The target is a plasmid stabilization protein from Candidatus Nomurabacteria, possibly just one domain of it.

Target sequence: MDKNEKLLRKLSKEDRDRIILAVALIHSNDFQMLDFKKLSGVKDLYRVRVGKFRIKFRTHTTYNEIIEIVRRNDNTY

Starting nanobody, numbered sequentially rather than by an antibody scheme: QVQLQESGGGSVQPGGSLTLSCAASGYTSFLRVMGWFRQAPGKENEGVAAIELFEGDTTYADSVKGRFTISRDNAKDTVYLRMNSLKPEDTAIYYCASGLKLRLSREKYNYWGQGTQVTVSS

Structure prediction before any mutation:
């Protein structure tokens, strides 16, 4: 079981559902409803804020890659 | 962003058993629901069984209740359909699918496998 799945299993249903929806939106390049921002100094890297969490993702030519999900303020971005 | 691969199809006599497997690859940590659908010649695609991958809730079509069991392997992102007491009416191409809602409606599923043939005949 990878790190993201382990995190999702520990979360409340509400938080898990919110993160899964955000990931689905990232995968479909549907950013209008997302609080997302390009990360300075790193090519093609972005973060999305979702409640208590943030999701780091990288854009590629034909898809977006989820890099990590962490609680906000666990690490400074 | 997910690829699904079915296996385990084949031919069996009435009353026999088969187990289908569906292996998911790609961004599998965010899979929420996996299900099995089937399409017999000349018939509509119909939902057979589905499982919600975090809580384990399941749903089944009335035509397969008590005969089919859907389950998952927590370690491998693999879903199984154990089919017992097979009937000729179960003959179809079986498709694995992934979506966000625990329903047997095909429109709730975003990713689909290629299908595996199950044939039940004497």

All structures and binding effects here are computed rather than measured.

What is the expected effect of Y27K+F30P+F54E on binding? It is likely impaired relative to the starting design, which remains the running best. These replacements remove aromatic rings from the binder's CDR1 and CDR2 loops, adding charges and a backbone-restricting proline. Neither design has a reliable placement on the target, so contacts cannot explain the loss.

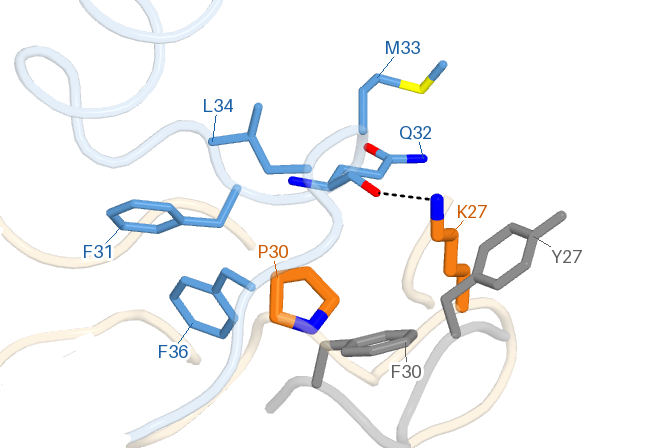
F30P and Y27K near target F31, Q32, M33, L34 and F36, with the old binder laid onto the new pose; old side chains are gray, new ones orange and target residues blue. Throughout, dashed lines are the polar contacts of just the one model drawn; the discussion ignores those that don't recur across predictions.

Is predicted binding worse or better with L100I? Worse. Isoleucine keeps this CDR3 position greasy but moves the branch point next to the backbone. The binder's position remains uncertain, leaving the cause unclear, and leucine stays.

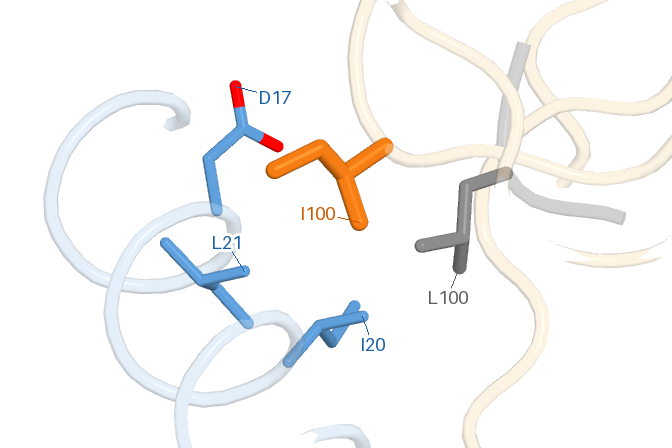
L100I with target D17, I20 and L21.

Is modelled binding diminished in the Y27M variant? Yes, diminished. A flexible, nonpolar chain takes the place of the CDR1 tyrosine, but again there is no dependable complex to interpret. The starting design is still the running best.

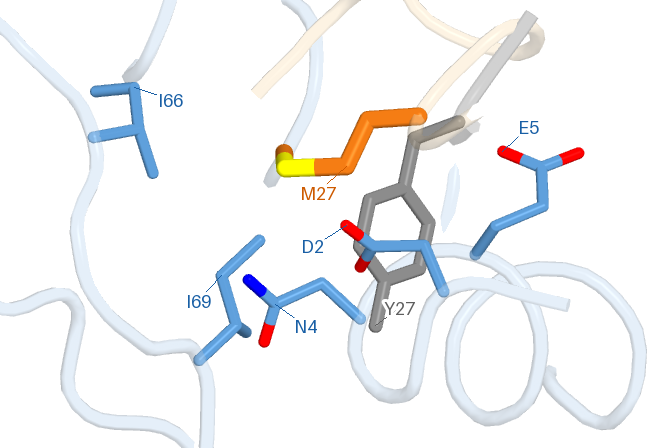
Y27M near target D2, N4, E5, I66 and I69, with the old binder laid onto the new pose.

How is R32K expected to compare with the running best? Binding is likely much improved, and a well-defined complex appears. The new CDR1 lysine forms a salt bridge with target D17 and rests against I20, although it also lies near the target's positively charged K13. Arginine carries the same charge, so the gain may come from lysine's smaller tip fitting this spot more easily. This design becomes the running best.

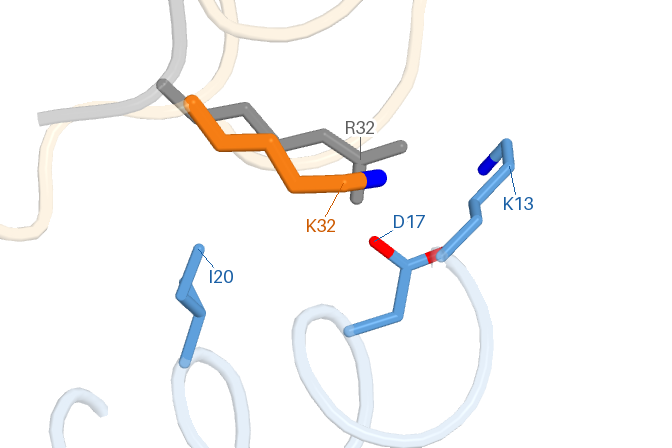
R32K with target K13, D17 and I20.

Does L100V make predicted binding worse or better? Much worse. The binder's leucine lies against target L21, and with the shorter valine the complex is no longer reliably placed. In this version of the binder, that hydrophobic contact may need leucine's reach. Leucine is retained.

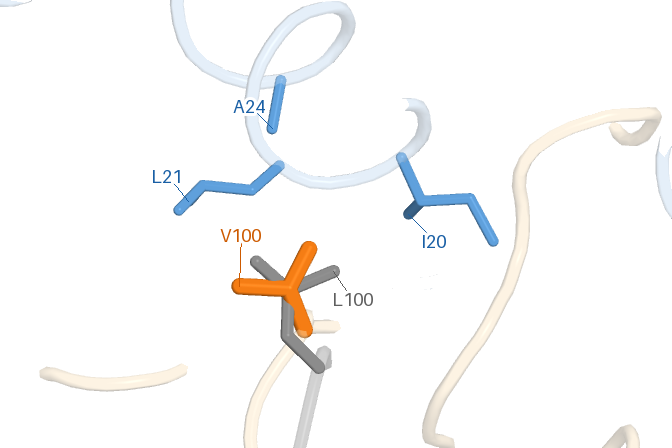
L100V with target I20, L21 and A24.

Is computed binding diminished with S29R+L53N? Yes, sharply, and the pair is dropped. The binder's S29 in CDR1 hydrogen-bonds to target D2 and sits against N4 and E5, while its L53 in CDR2 only grazes target R9. The variant has no settled orientation. Arginine may be too bulky for the serine's site despite the acidic neighbors, but the two replacements cannot be judged separately.

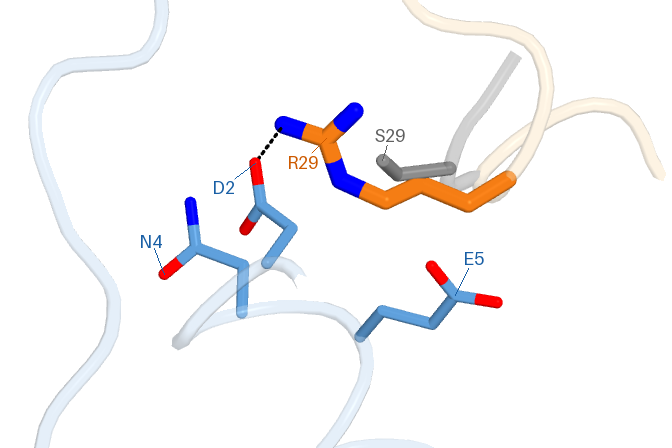
S29R with target D2, N4 and E5.

What binding outcome is expected from Y27V+F30I+L100F? It is likely far poorer, so the running best stands. Three contact points change together: binder Y27 against target H27 and E65, binder F30 among target N4, L8, V23, I66 and I69, and binder L100 against target L21. All the new side chains are hydrophobic, yet no clear complex emerges, suggesting that shape matters as well as greasiness.

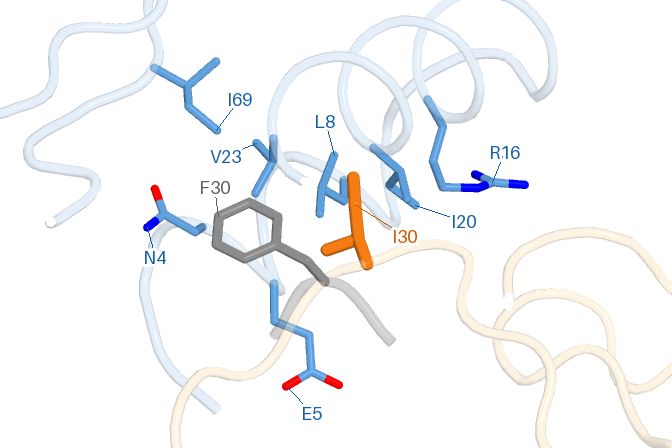
F30I with target N4, E5, L8, R16, I20, V23 and I69, with the variant laid onto the earlier design's pose.

Is predicted binding worse or better with Y27Q+L53T+S105T? Better, and all three are carried forward. Where tyrosine simply leaned on target H27 and E65, glutamine hydrogen-bonds to H27 and to the backbone of I66 while lying against E65 and I66. Its amide can both donate and accept hydrogen bonds, which suits this edge of a target strand.

The binder's T53 makes a backbone hydrogen bond to target R9, whereas CDR3 position 105 has no lasting contact before or after. Elsewhere, binder Q1 meets target Y63, and binder Y111 gains a hydrogen bond to target H27. Glutamine is a plausible contributor, though this design does not isolate it.

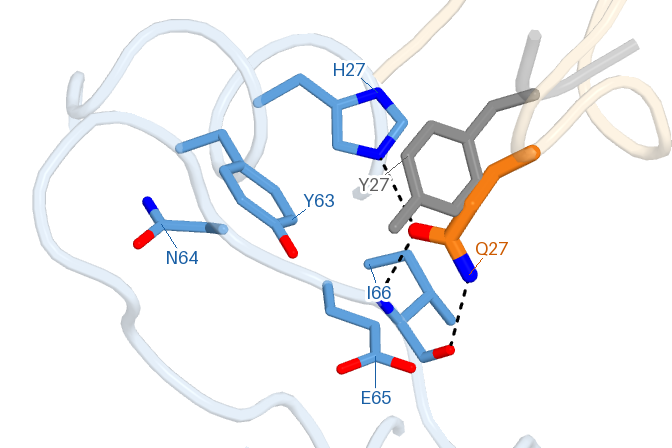
Y27Q with target H27, Y63, N64, E65 and I66.

Is modelled binding diminished in the K108E variant? No, it is about the same. Neither side chain at this CDR3 position engages the target consistently, which probably explains why even a charge reversal matters so little. The running best keeps its lysine.

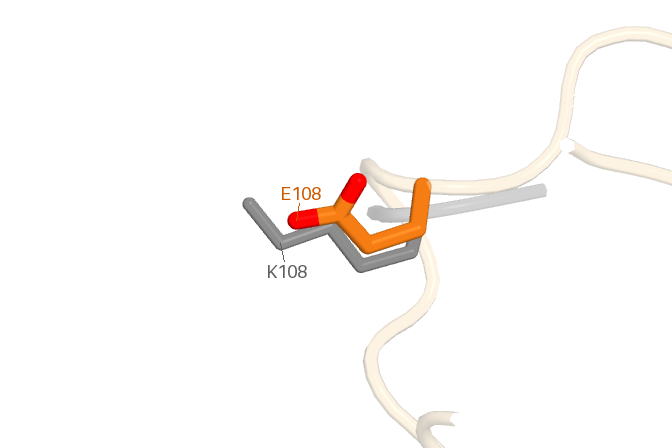
K108E, with no target residue close enough to be drawn.

How should E52D+L100V fare against the running best? Predicted binding improves, and both replacements are kept. CDR2 position 52 makes no persistent target contact with either acid. At binder position 100, leucine had been touching target A24, while valine nestles against D17, I20 and L21 on the same helix.

The binder's K101 gains a salt bridge with target D17, its K32 presses against D17 too, and its Q1 forms a backbone-to-backbone hydrogen bond with target N64. In exchange, binder Q1 leaves target H27 and binder S29 leaves target N4. Binder D77 also escapes the like charge of target E5. Since L100V was very costly earlier, its effect appears to depend on E52D or on the other replacements adopted since.

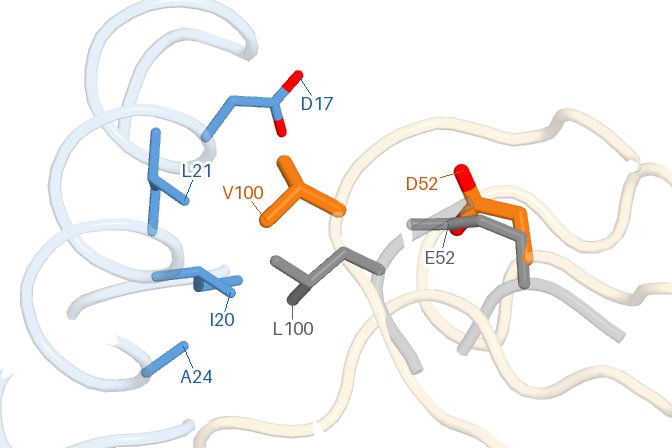
L100V and E52D with target D17, I20, L21 and A24.

Is computed binding worse or better with F30Y+T53I+Y111F? Much worse, with no trustworthy placement, so none is adopted. F30Y brings a hydroxyl into the largely nonpolar target pocket around L8, V23, I66 and I69. Y111F removes the hydroxyl that probably supplies the CDR3 hydrogen bond to target H27. Either could hurt, as could T53I, although the binder's threonine now only brushes target R9.

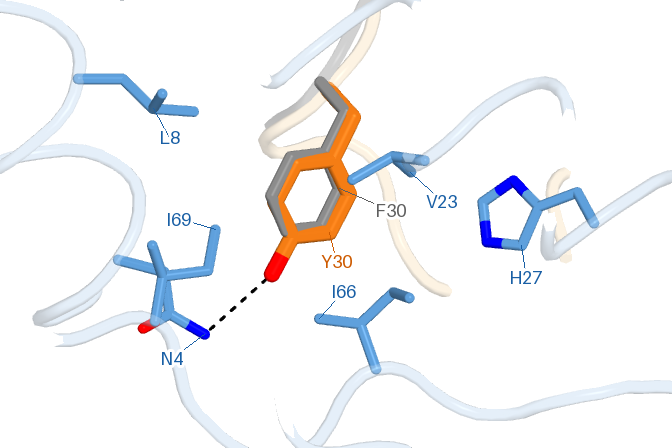
F30Y with target N4, L8, V23, H27, I66 and I69.

Does F30I alone diminish predicted binding? Yes, greatly. The binder's phenylalanine spans target N4, L8, V23, I66 and I69, joining helical and strand surfaces, and with isoleucine the arrangement becomes uncertain. A smaller, branched side chain probably cannot fill the space as the flat ring does. F30 stays.

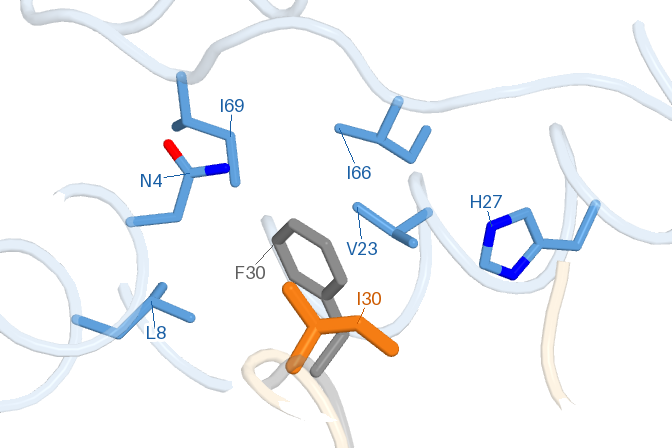
F30I with target N4, L8, V23, H27, I66 and I69.

What is expected of Q27Y, which restores the original tyrosine? Binding is likely much impaired. The ring still touches target H27, but glutamine's hydrogen bonds to H27 and the I66 backbone disappear, along with its contact with E65. Binder Q1 also loses its backbone bond to target N64, and binder K32 and V100 no longer pack against target D17. This single reversal supports keeping glutamine, which seems to help seat the wider interface.

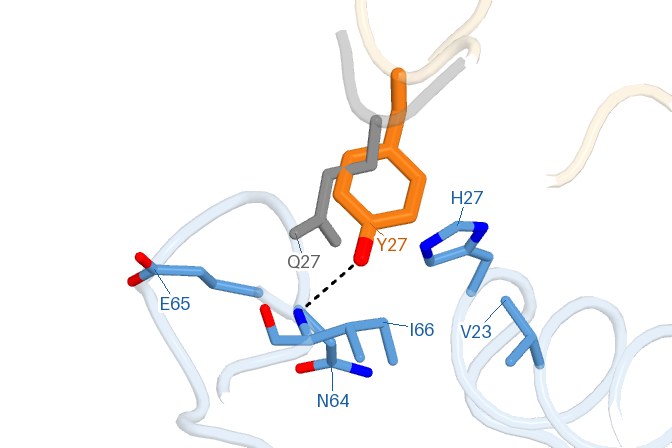
Q27Y with target V23, H27, N64, E65 and I66.

Is modelled binding worse or better with K101R? Neither; it is essentially unchanged. Both side chains reach from CDR3 to form a salt bridge with target D17, so positive charge seems to matter more here than the shape of the tip. Lysine remains in the running best.

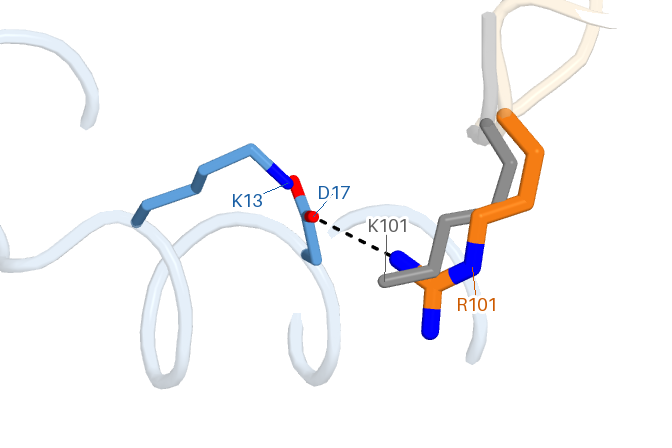
K101R with target K13 and D17.

Is expected binding diminished in the S29D+E55D+Y111I variant? Yes, severely, and the set is rejected. With no well-defined complex, only the old contacts offer clues. S29D puts a negative charge beside target D2 and E5. E55D shortens the CDR2 side chain that forms a salt bridge with target R16. Y111I removes a ring that lies on target A24 and H27 and hydrogen-bonds to the latter. Any of these could contribute.

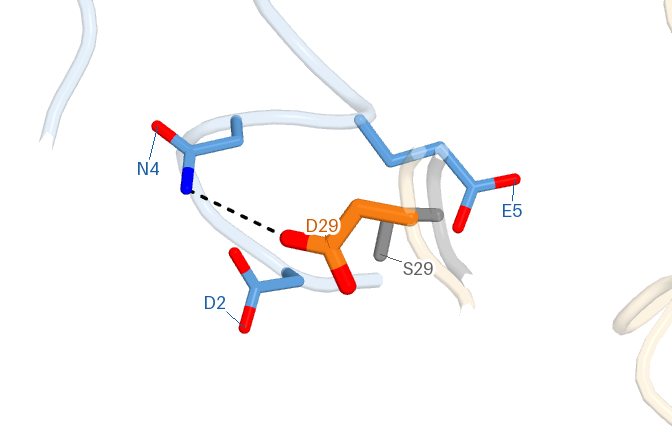
S29D with target D2, N4 and E5.

What is the predicted outcome of S29R+F30L+V100L? Binding is likely far weaker, and the running best is unchanged. The replacements enlarge the binder's serine beside target D2 and E5, take the ring out of the pocket at target L8 and V23, and lengthen the valine against target D17, I20 and L21. The binder no longer settles in a definite position, and the blame cannot be divided.

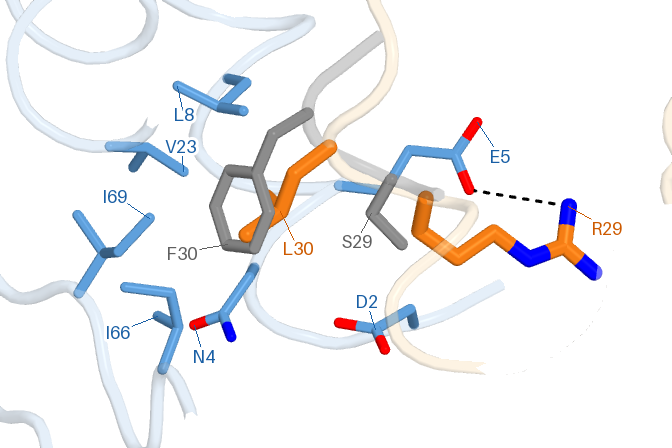
F30L and S29R with target D2, N4, E5, L8, V23, I66 and I69.

Is computed binding worse or better with V100L alone? Worse. Leucine keeps contact with target L21 and reaches A24, but gives up D17 and I20. Binder S29 regains target N4, yet the salt bridge from binder K101 to target D17 is lost, as are the Q1 backbone bond to target N64 and the Y111 contact with target A24. In this background, the compact valine appears to let neighboring residues sit better, so it stays.

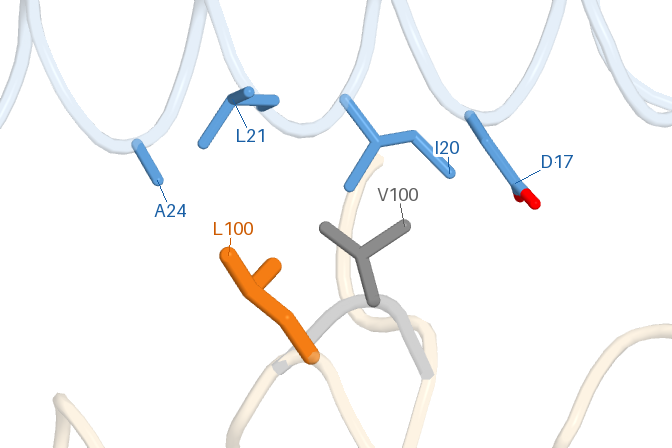
V100L with target D17, I20, L21 and A24.

Is predicted binding diminished with F30L+E55D+N110D? Yes, markedly, and the binder's placement becomes unreliable. Leucine may underfill the phenylalanine's pocket, and aspartate at binder position 55 may fall short of target R16. N110D adds a charge where CDR3 rests on the nonpolar target A24. Their separate effects are unknown, and none is kept.

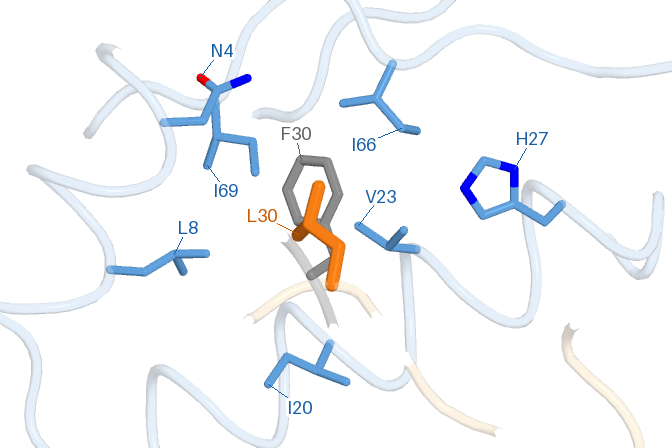
F30L with target N4, L8, I20, V23, H27, I66 and I69.

The best design overall carries Y27Q+R32K+E52D+L53T+L100V+S105T. It is predicted to bind far better than the starting nanobody, with a confidently modelled interface.

Final sequence: QVQLQESGGGSVQPGGSLTLSCAASGQTSFLKVMGWFRQAPGKENEGVAAIDTFEGDTTYADSVKGRFTISRDNAKDTVYLRMNSLKPEDTAIYYCASGVKLRLTREKYNYWGQGTQVTVSS

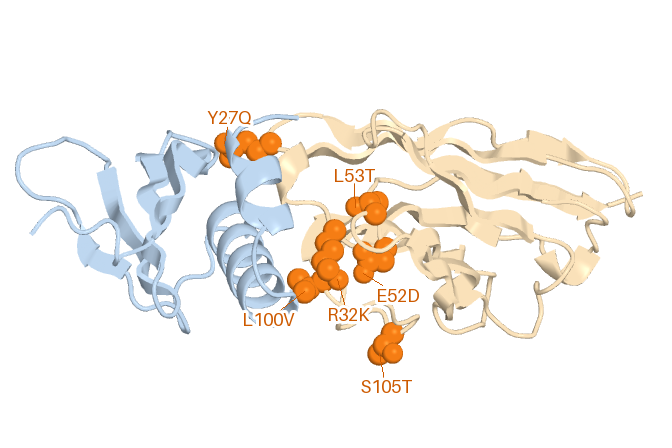
The whole final complex, with the target pale blue, the binder pale orange and side chains that differ from the start as orange spheres.

What, then, does this target want from a binder? The predictions favor a CDR1 with phenylalanine at 30 to fill the pocket around target L8, V23, I66 and I69, glutamine at 27 to hydrogen-bond with target H27 and the I66 backbone, and lysine at 32 to pair with target D17. In CDR3 they favor lysine or arginine at 101, also facing D17, and valine at 100 against target I20 and L21, though valine is preferred only in the later background.

Other binder contacts are worth preserving but were never tested alone: S29 with target D2, F54 across target L8, R9, R16 and I20, E55 with target R16, N110 with target A24, and Y111 with target A24 and H27. The framework contributes through Q1 at target Y63 and N64, and through a salt bridge from K76 to target E5. Binder position 108 tolerates a charge reversal.

The predictions argue most clearly against isoleucine at binder position 30, tyrosine at 27, arginine at 32 and, in the final setting, leucine at 100. Other substitutes for F30, charged residues at 29, aspartate at 55 and loss of the tyrosine at 111 also warrant caution, although they fared poorly only in combinations.